Nanobody mutants against the molybdopterin synthase sulfur carrier subunit

The target was the molybdopterin synthase sulfur carrier subunit from Pseudomonadota.

Target sequence: MLSLVYFAWVREAIGRDEERIERPAPGTTVAALIAALAARGGAYAEAFGQPDKLRAALDQRFVPLDSPIGEARELAIFPPVTGG

Starting nanobody, numbered sequentially along the chain: QVQLQESGGGLVQPGGSLRLSCAASGFTSNTRADSWVRQAPGEGREWVSSIETKYGITFYAKSVKGRFTIARDNVKNTLYLLMDSLKSDDTAVYYCAKALLVRGRFRFSWGQGTQVTVSS

Here is the predicted structure of the unmutated complex.
């Protein structure tokens, strides 16, 4: 199982701070998983509809969205802290 | 623009099976995921299943896991939902949706829906 953890306005939009999913196939990237989540519609489409506005961490390490999930146990998805 | 058309719905007895199809036309090369979503009378839309485009990863709502199978034929540009062990609670209009990535945003195209009715 892979744990998905949501923070900030992502958590608020989805209405939960965590969910567990079956581990995806080897080589699956964070971006591919975000696309699958957005395709659920509703709050997921709203929260994940602009993937370039999202940041990710695998086991508490920041990663680019094109990074494979690999053997990580946790994927955090959250907005960037940007100037302004 | 992407156009989606569902087919394959109908009336079926409990325990029966149906295969839904969703034919896509237009420019689809920026698709990132496909989904089935259903709506029962008087209710909101309920996500049923998704398939991610690049790796073919499938996801299912708890209510349908083990009974429904999502599949995609990239040559025919057609999405399928194989529904087995149908129950009266599965009665709904089923919509397909396609999530396309355009200029950093997901755009969603929806079909017009196909009715599935499960009754004895």
């Amino acid at each position: 199982m892979l744990s998905l953890v949501y923070f900030a306005w992502v958590r608020e939009a989805i209405g939960r701070d965590e969910e567990r999913i079956e581990r995806p196939a080897p080589g699956t990237t964070v971006a591919a998983l975000i696309a699958a989540l957005a395709a659920r519609g509703g709050a997921y489409a709203e929260a994940f509809g602009q993937p370039d506005k999202l940041r990710a961490a695998l086991d508490q390490r920041f990663v680019p969205l094109d990074s494979p999930i690999g053997e990580a146990r946790e994927l955090a998805i959250f907005p960037p802290v940007t100037g302004g | 623009q992407v156009q989606l058309q569902e087919s394959g719905g109908g009336l079926v007895q409990p325990g029966g099976s149906l295969r839904l199809s969703c034919a896509a036309s237009g420019f689809t090369s920026n698709t990132r995921a496909d989904s089935w979503v259903r709506q029962a009378p008087g209710e909101g839309r309920e996500w049923v299943s998704s398939i991610e485009t690049k790796y073919g990863i499938t996801f299912y709502a708890k209510s349908v896991k083990g009974r429904f199978t999502i599949a995609r034929d990239n040559v025919k540009n057609t999405l399928y939902l194989l529904m087995d062990s149908l129950k009266s609670d599965d009665t709904a209009v089923y919509y397909c949706a396609k999530a396309l990535l355009v200029r950093g945003r997901f755009r969603f195209s929806w079909g017009q829906g196909t009715q599935v009715t499960v009754s004895s």

All structures and outcomes here came from computational prediction, and none was measured.

The first mutant carried Tyr55Leu in the binder's CDR2, where the tyrosine lay against target Gly27, Thr28, Thr29 and Ala32 and hydrogen-bonded to the Gly27 backbone. The edit was expected to hurt relative to the parent, meaning the best design so far. No reliable pose emerged, but leucine lacks both the ring and the hydroxyl, which probably mattered against this loop.

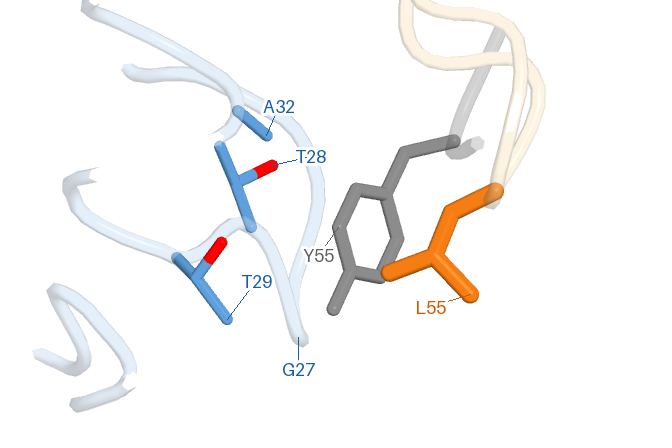
Tyr55Leu by target Gly27, Thr28, Thr29 and Ala32, with the old side chain gray, the new one orange and the target blue. Only one of the repeated predictions is pictured each time, with dashes for its possible hydrogen bonds; the text counts only contacts that most of the models share.

Gly104Glu changed a CDR3 glycine that only grazed target Gly49 through Asp52. This was expected to hurt, and the complex could not be modelled with confidence. Repulsion from target Asp52 or reduced backbone freedom may have been responsible.

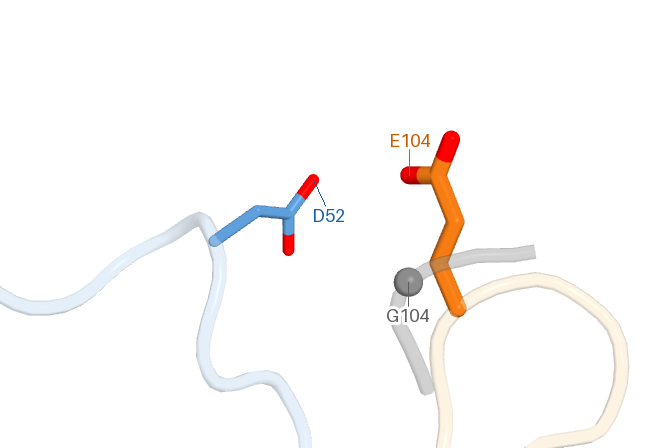
Gly104Glu near target Asp52.

In CDR1, Arg32Ile replaced an arginine in marginal contact with target Ala35. The substitution was expected to hurt. The mutant's placement was uncertain, and the faint original contact did not explain the result.

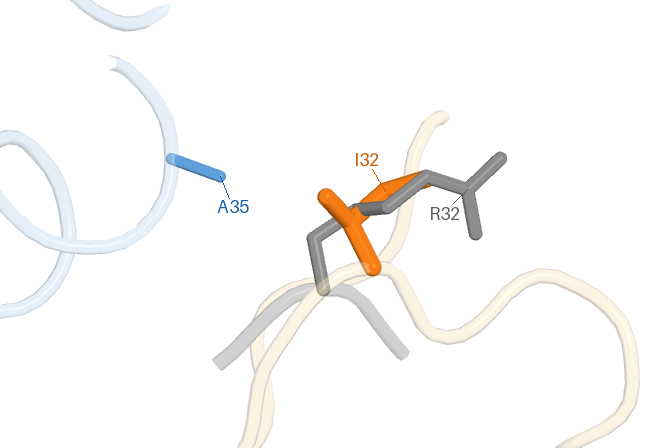
Arg32Ile near target Ala35.

Arg105Ser shortened a CDR3 residue that rested on target Gln50. It too was expected to hurt, leaving no dependable pose. Serine was plausibly too short to reach the glutamine.

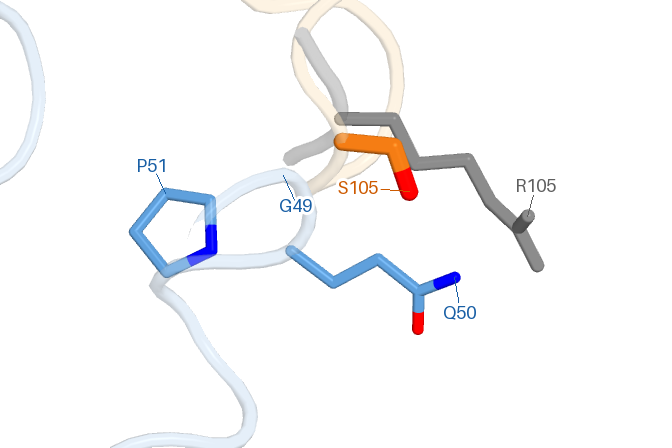
Arg105Ser with target Gly49, Gln50 and Pro51.

Ser50Thr added a methyl group in CDR2, where the serine skimmed target Ala36, Ala39 and Arg40. The edit was expected to help and was carried forward. Thr50 settled against target Ala36, while binder Phe106 lost contact with target Phe48. The methyl may have filled a small gap beside the helix.

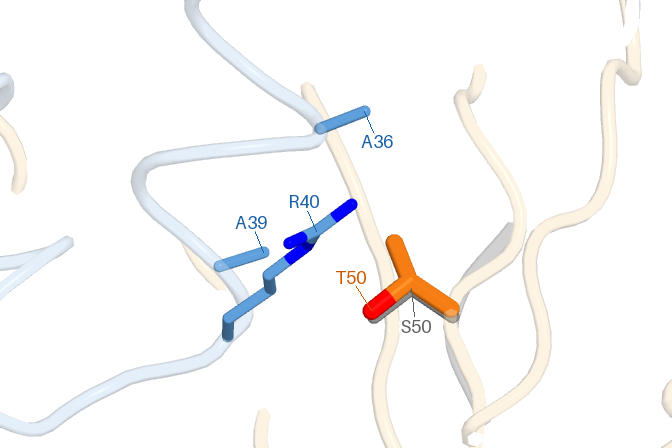
Ser50Thr with target Ala36, Ala39 and Arg40.

Ala99Leu enlarged a CDR3 residue that touched target Ala39. Expected to help greatly, it became part of the parent. Leu99 reached target Ala35, Ala38 and Ala39, and binder Phe108 shifted from target Ala38 to Gly41. Alanines leave room along a helix face, and leucine probably filled it with nonpolar surface.

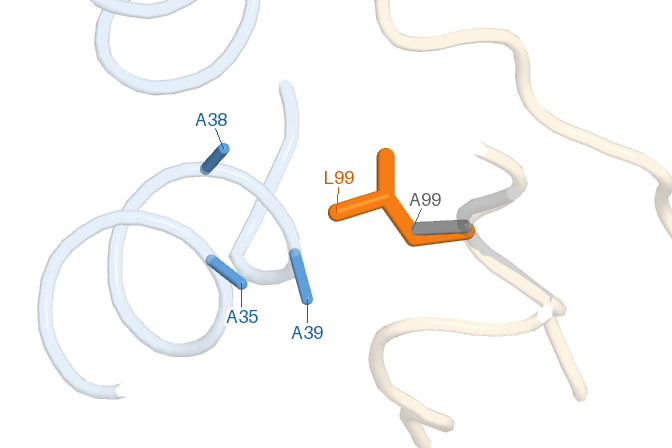
Ala99Leu with target Ala35, Ala38 and Ala39.

Glu52Trp put an indole in CDR2, where the glutamate lay on target Ala32 and Ala36. This was expected to hurt badly. No trustworthy pose was obtained; the ring may have been too bulky, or the carboxylate may have been needed.

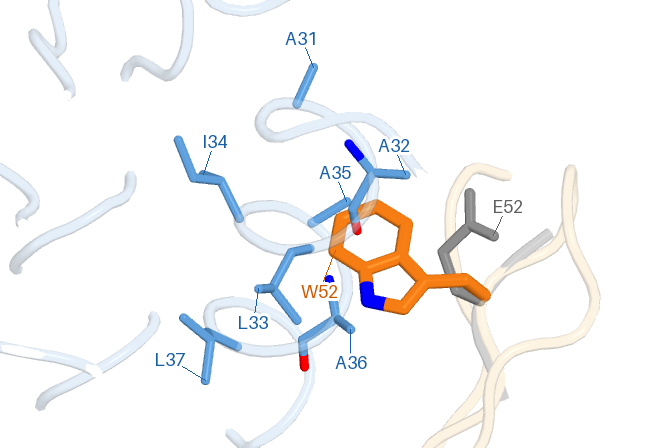
Glu52Trp, laid onto the parent's pose, with target Ala31 through Leu37.

Ser35Trp replaced the CDR1 serine that hydrogen-bonded to the backbone of target Ala39. The edit was expected to hurt severely, and the binder could not be placed reliably. Tryptophan likely sacrificed the bond and crowded a site suited to a small residue.

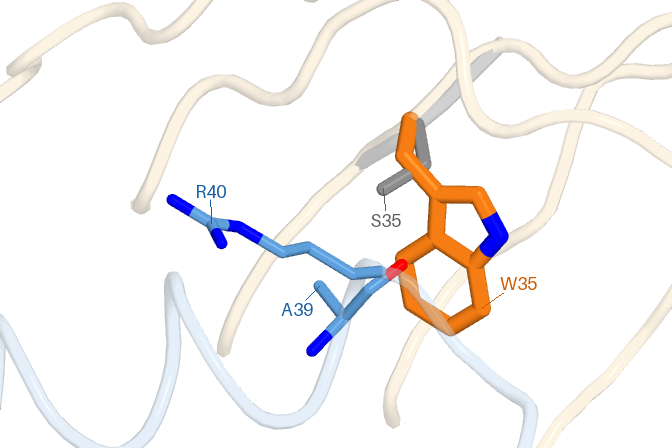
Ser35Trp, laid onto the parent's pose, with target Ala39 and Arg40.

Phe106Leu altered a CDR3 residue that contacted target Ala35, Ala38, Gly49 and Pro51 and shared a backbone-to-backbone hydrogen bond with Gly49. It was expected to hurt a great deal. Leu106 kept the bond and its contacts with Gly49 and Pro51 but lost both alanines, and binder Leu101 came away from target Pro51. The phenyl ring seemed to bridge two helical segments that leucine could not span.

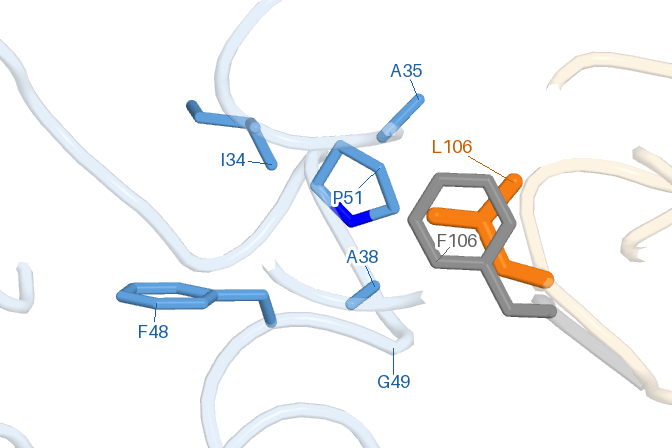
Phe106Leu with target Ile34, Ala35, Ala38, Phe48, Gly49 and Pro51.

Thr58Ile changed a CDR2 residue with no consistent target contact. The edit was expected to help, and it joined Ser50Thr/Ala99Leu in the parent. Ile58 also stayed clear of the target, but binder Thr50 gained target Ala39, and binder Ile57 traded target Pro24 for Ala32 and Leu33. The benefit was presumably indirect, through the seating of CDR2 on the helix.

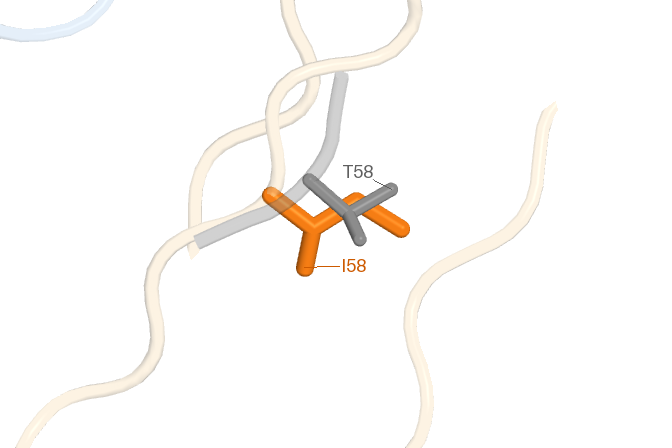
Thr58Ile, with no target residue near enough to draw.

Phe106Trp enlarged the CDR3 ring, which in this parent touched target Ala35, Ala38, Phe48, Gly49 and Pro51. The larger ring was expected to hurt. Trp106 retained most of that packing, but a hydrogen bond to the backbone of target Phe48 replaced the backbone pairing with Gly49. Still reaching the alanines may explain why it cost less than leucine, while its bulk perhaps displaced the loop.

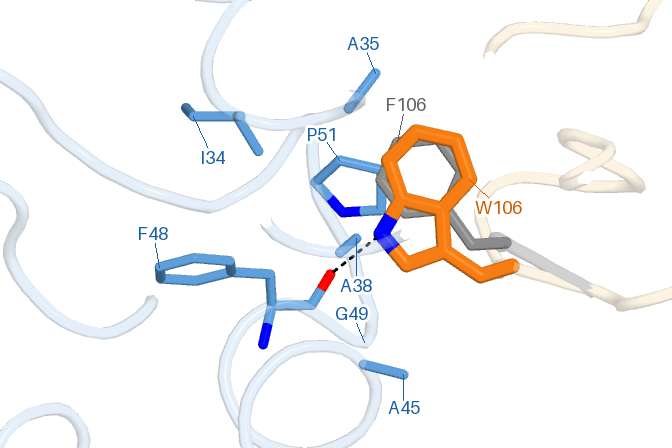
Phe106Trp with target Ala35, Ala38, Phe48, Gly49, Pro51 and their neighbours.

Ile57Val trimmed a CDR2 side chain lying against target Thr28, Ala32, Leu33 and Ala36. It was expected to make little difference, so the parent kept isoleucine. Val57 touched only Ala36, suggesting that the other contacts contributed little.

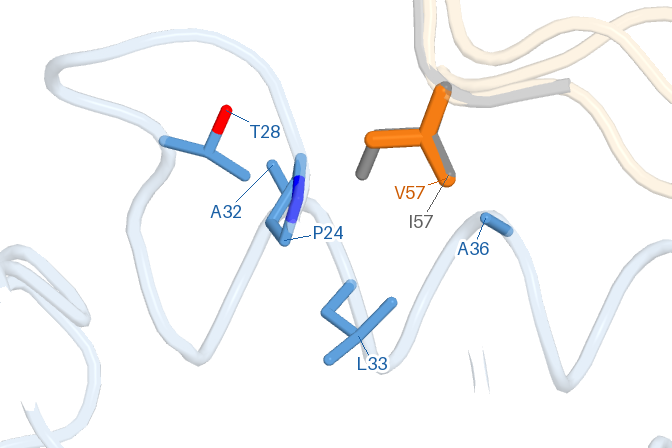
Ile57Val with target Pro24, Thr28, Ala32, Leu33 and Ala36.

Glu52Leu placed a nonpolar residue of similar size where the glutamate met target Ala32 and Ala36. The swap was expected to hurt greatly. Leu52 kept both contacts and added target Ala35, yet binder Thr50 lost target Ala36 and Ala39, and binder Tyr55 lost its packing on target Gly27. Glutamate's charge or slender stem may have kept its neighbours in position.

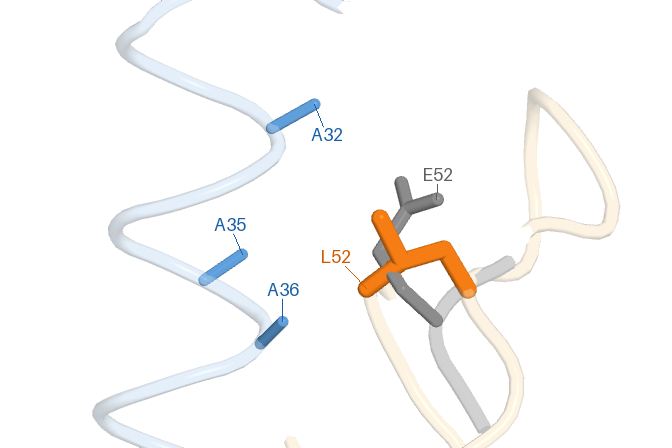
Glu52Leu with target Ala32, Ala35 and Ala36.

Phe59Leu removed a CDR2 ring that spanned target Ile21, Leu33, Ala36, Leu37 and Arg40. The expected effect was roughly neutral, and the edit was not retained. Leu59 touched just Ile21 and Ala36, which apparently sufficed.

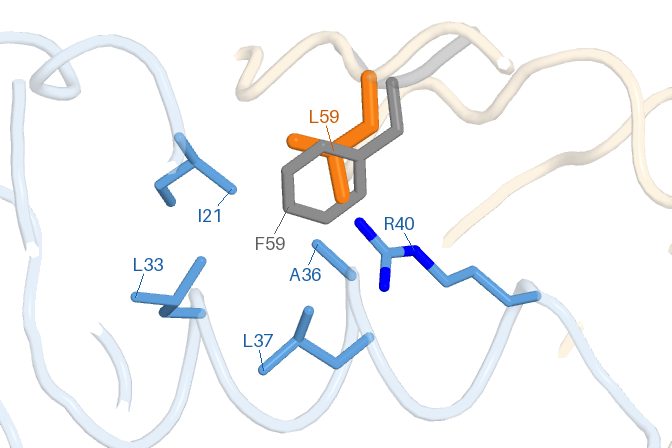
Phe59Leu with target Ile21, Leu33, Ala36, Leu37 and Arg40.

Tyr55Leu came up again in the current parent, whose tyrosine still bonded to the backbone of target Gly27 and covered Gly27, Thr28, Thr29 and Ala32. Here it was expected to hurt badly. Leu55 held only Thr28, without the hydrogen bond. Binder Thr50, Glu52 and Ile57 lost target Ala39, Ala36 and Ala32 respectively, although binder Phe59 gained target Pro24. The tyrosine probably anchored much of CDR2.

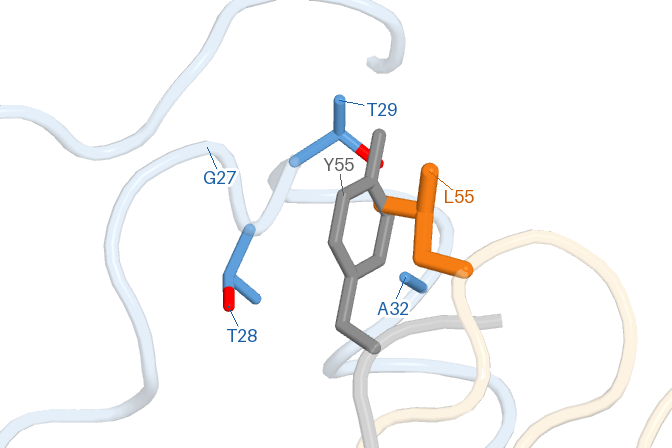
Tyr55Leu with target Gly27, Thr28, Thr29 and Ala32.

Thr50Ser undid the earlier edit at a position now touching target Ala36 and Ala39. It was expected neither to help nor to hurt, and threonine stayed. Ser50 kept the Ala39 contact, so the methyl may have mattered less once binder Leu99 and Ile58 were present.

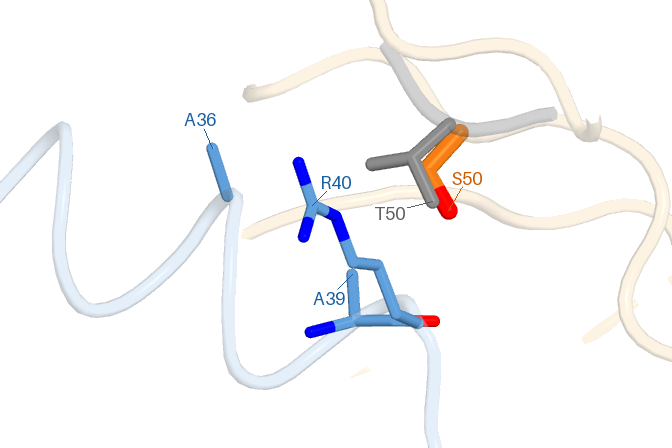
Thr50Ser with target Ala36, Ala39 and Arg40.

Glu52Ile put a beta-branched residue in place of the glutamate on target Ala32 and Ala36. This was expected to hurt severely. Ile52 contacted target Ala35 and Ala36, while binder Tyr55 lost its packing on target Gly27, Thr28 and Thr29. New contacts from binder Phe59 and Lys65 to target Pro24 and Glu22, respectively, did not compensate. As with leucine, the damage seemed to spread through neighbouring CDR2 residues.

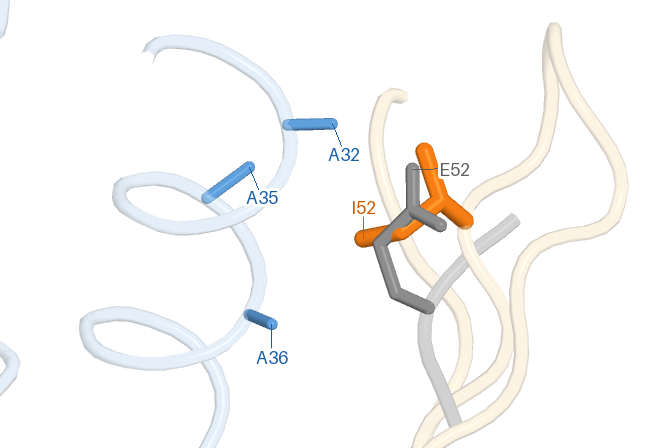
Glu52Ile with target Ala32, Ala35 and Ala36.

The best design overall was Ser50Thr/Thr58Ile/Ala99Leu. Together these edits were expected to help greatly relative to the start, and the interface was predicted with confidence.

Final sequence: QVQLQESGGGLVQPGGSLRLSCAASGFTSNTRADSWVRQAPGEGREWVSTIETKYGIIFYAKSVKGRFTIARDNVKNTLYLLMDSLKSDDTAVYYCAKLLLVRGRFRFSWGQGTQVTVSS

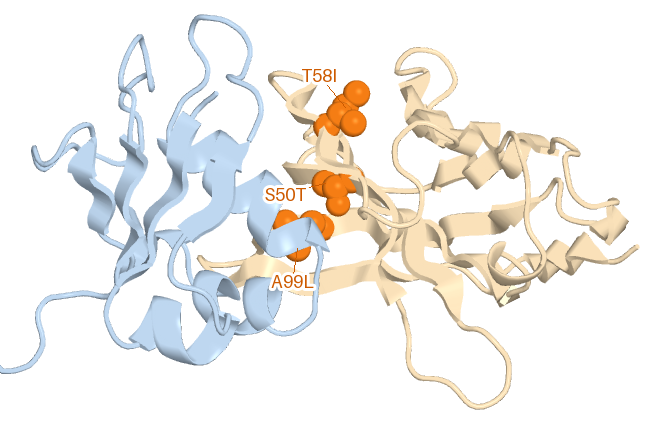
The final complex, with the target pale blue, the binder pale orange and the Ser50Thr/Thr58Ile/Ala99Leu side chains as orange spheres.

The predictions favored a binder that covered the target's alanine-rich helix, Ala32 to Arg40, with well-fitted side chains and also held the segments flanking it. In CDR3 that meant leucine at 99 against the alanines and phenylalanine at 106 bridging to target Gly49 and Pro51, with binder Gly104 and Arg105 retained. In CDR2 it meant tyrosine at 55 for the target's Gly27 loop, glutamate at 52 despite its nonpolar partners, and isoleucine at 58, apparently as indirect support. CDR1 fared best with Arg32 and the small, hydrogen-bonding Ser35. Binder positions 50, 57 and 59 each tolerated a smaller, similar residue in the best design.

The models argued against tryptophan at binder positions 35 and 106, leucine at 55 and 106, and hydrophobic replacements at 52, where added local contact came at the expense of neighbouring residues.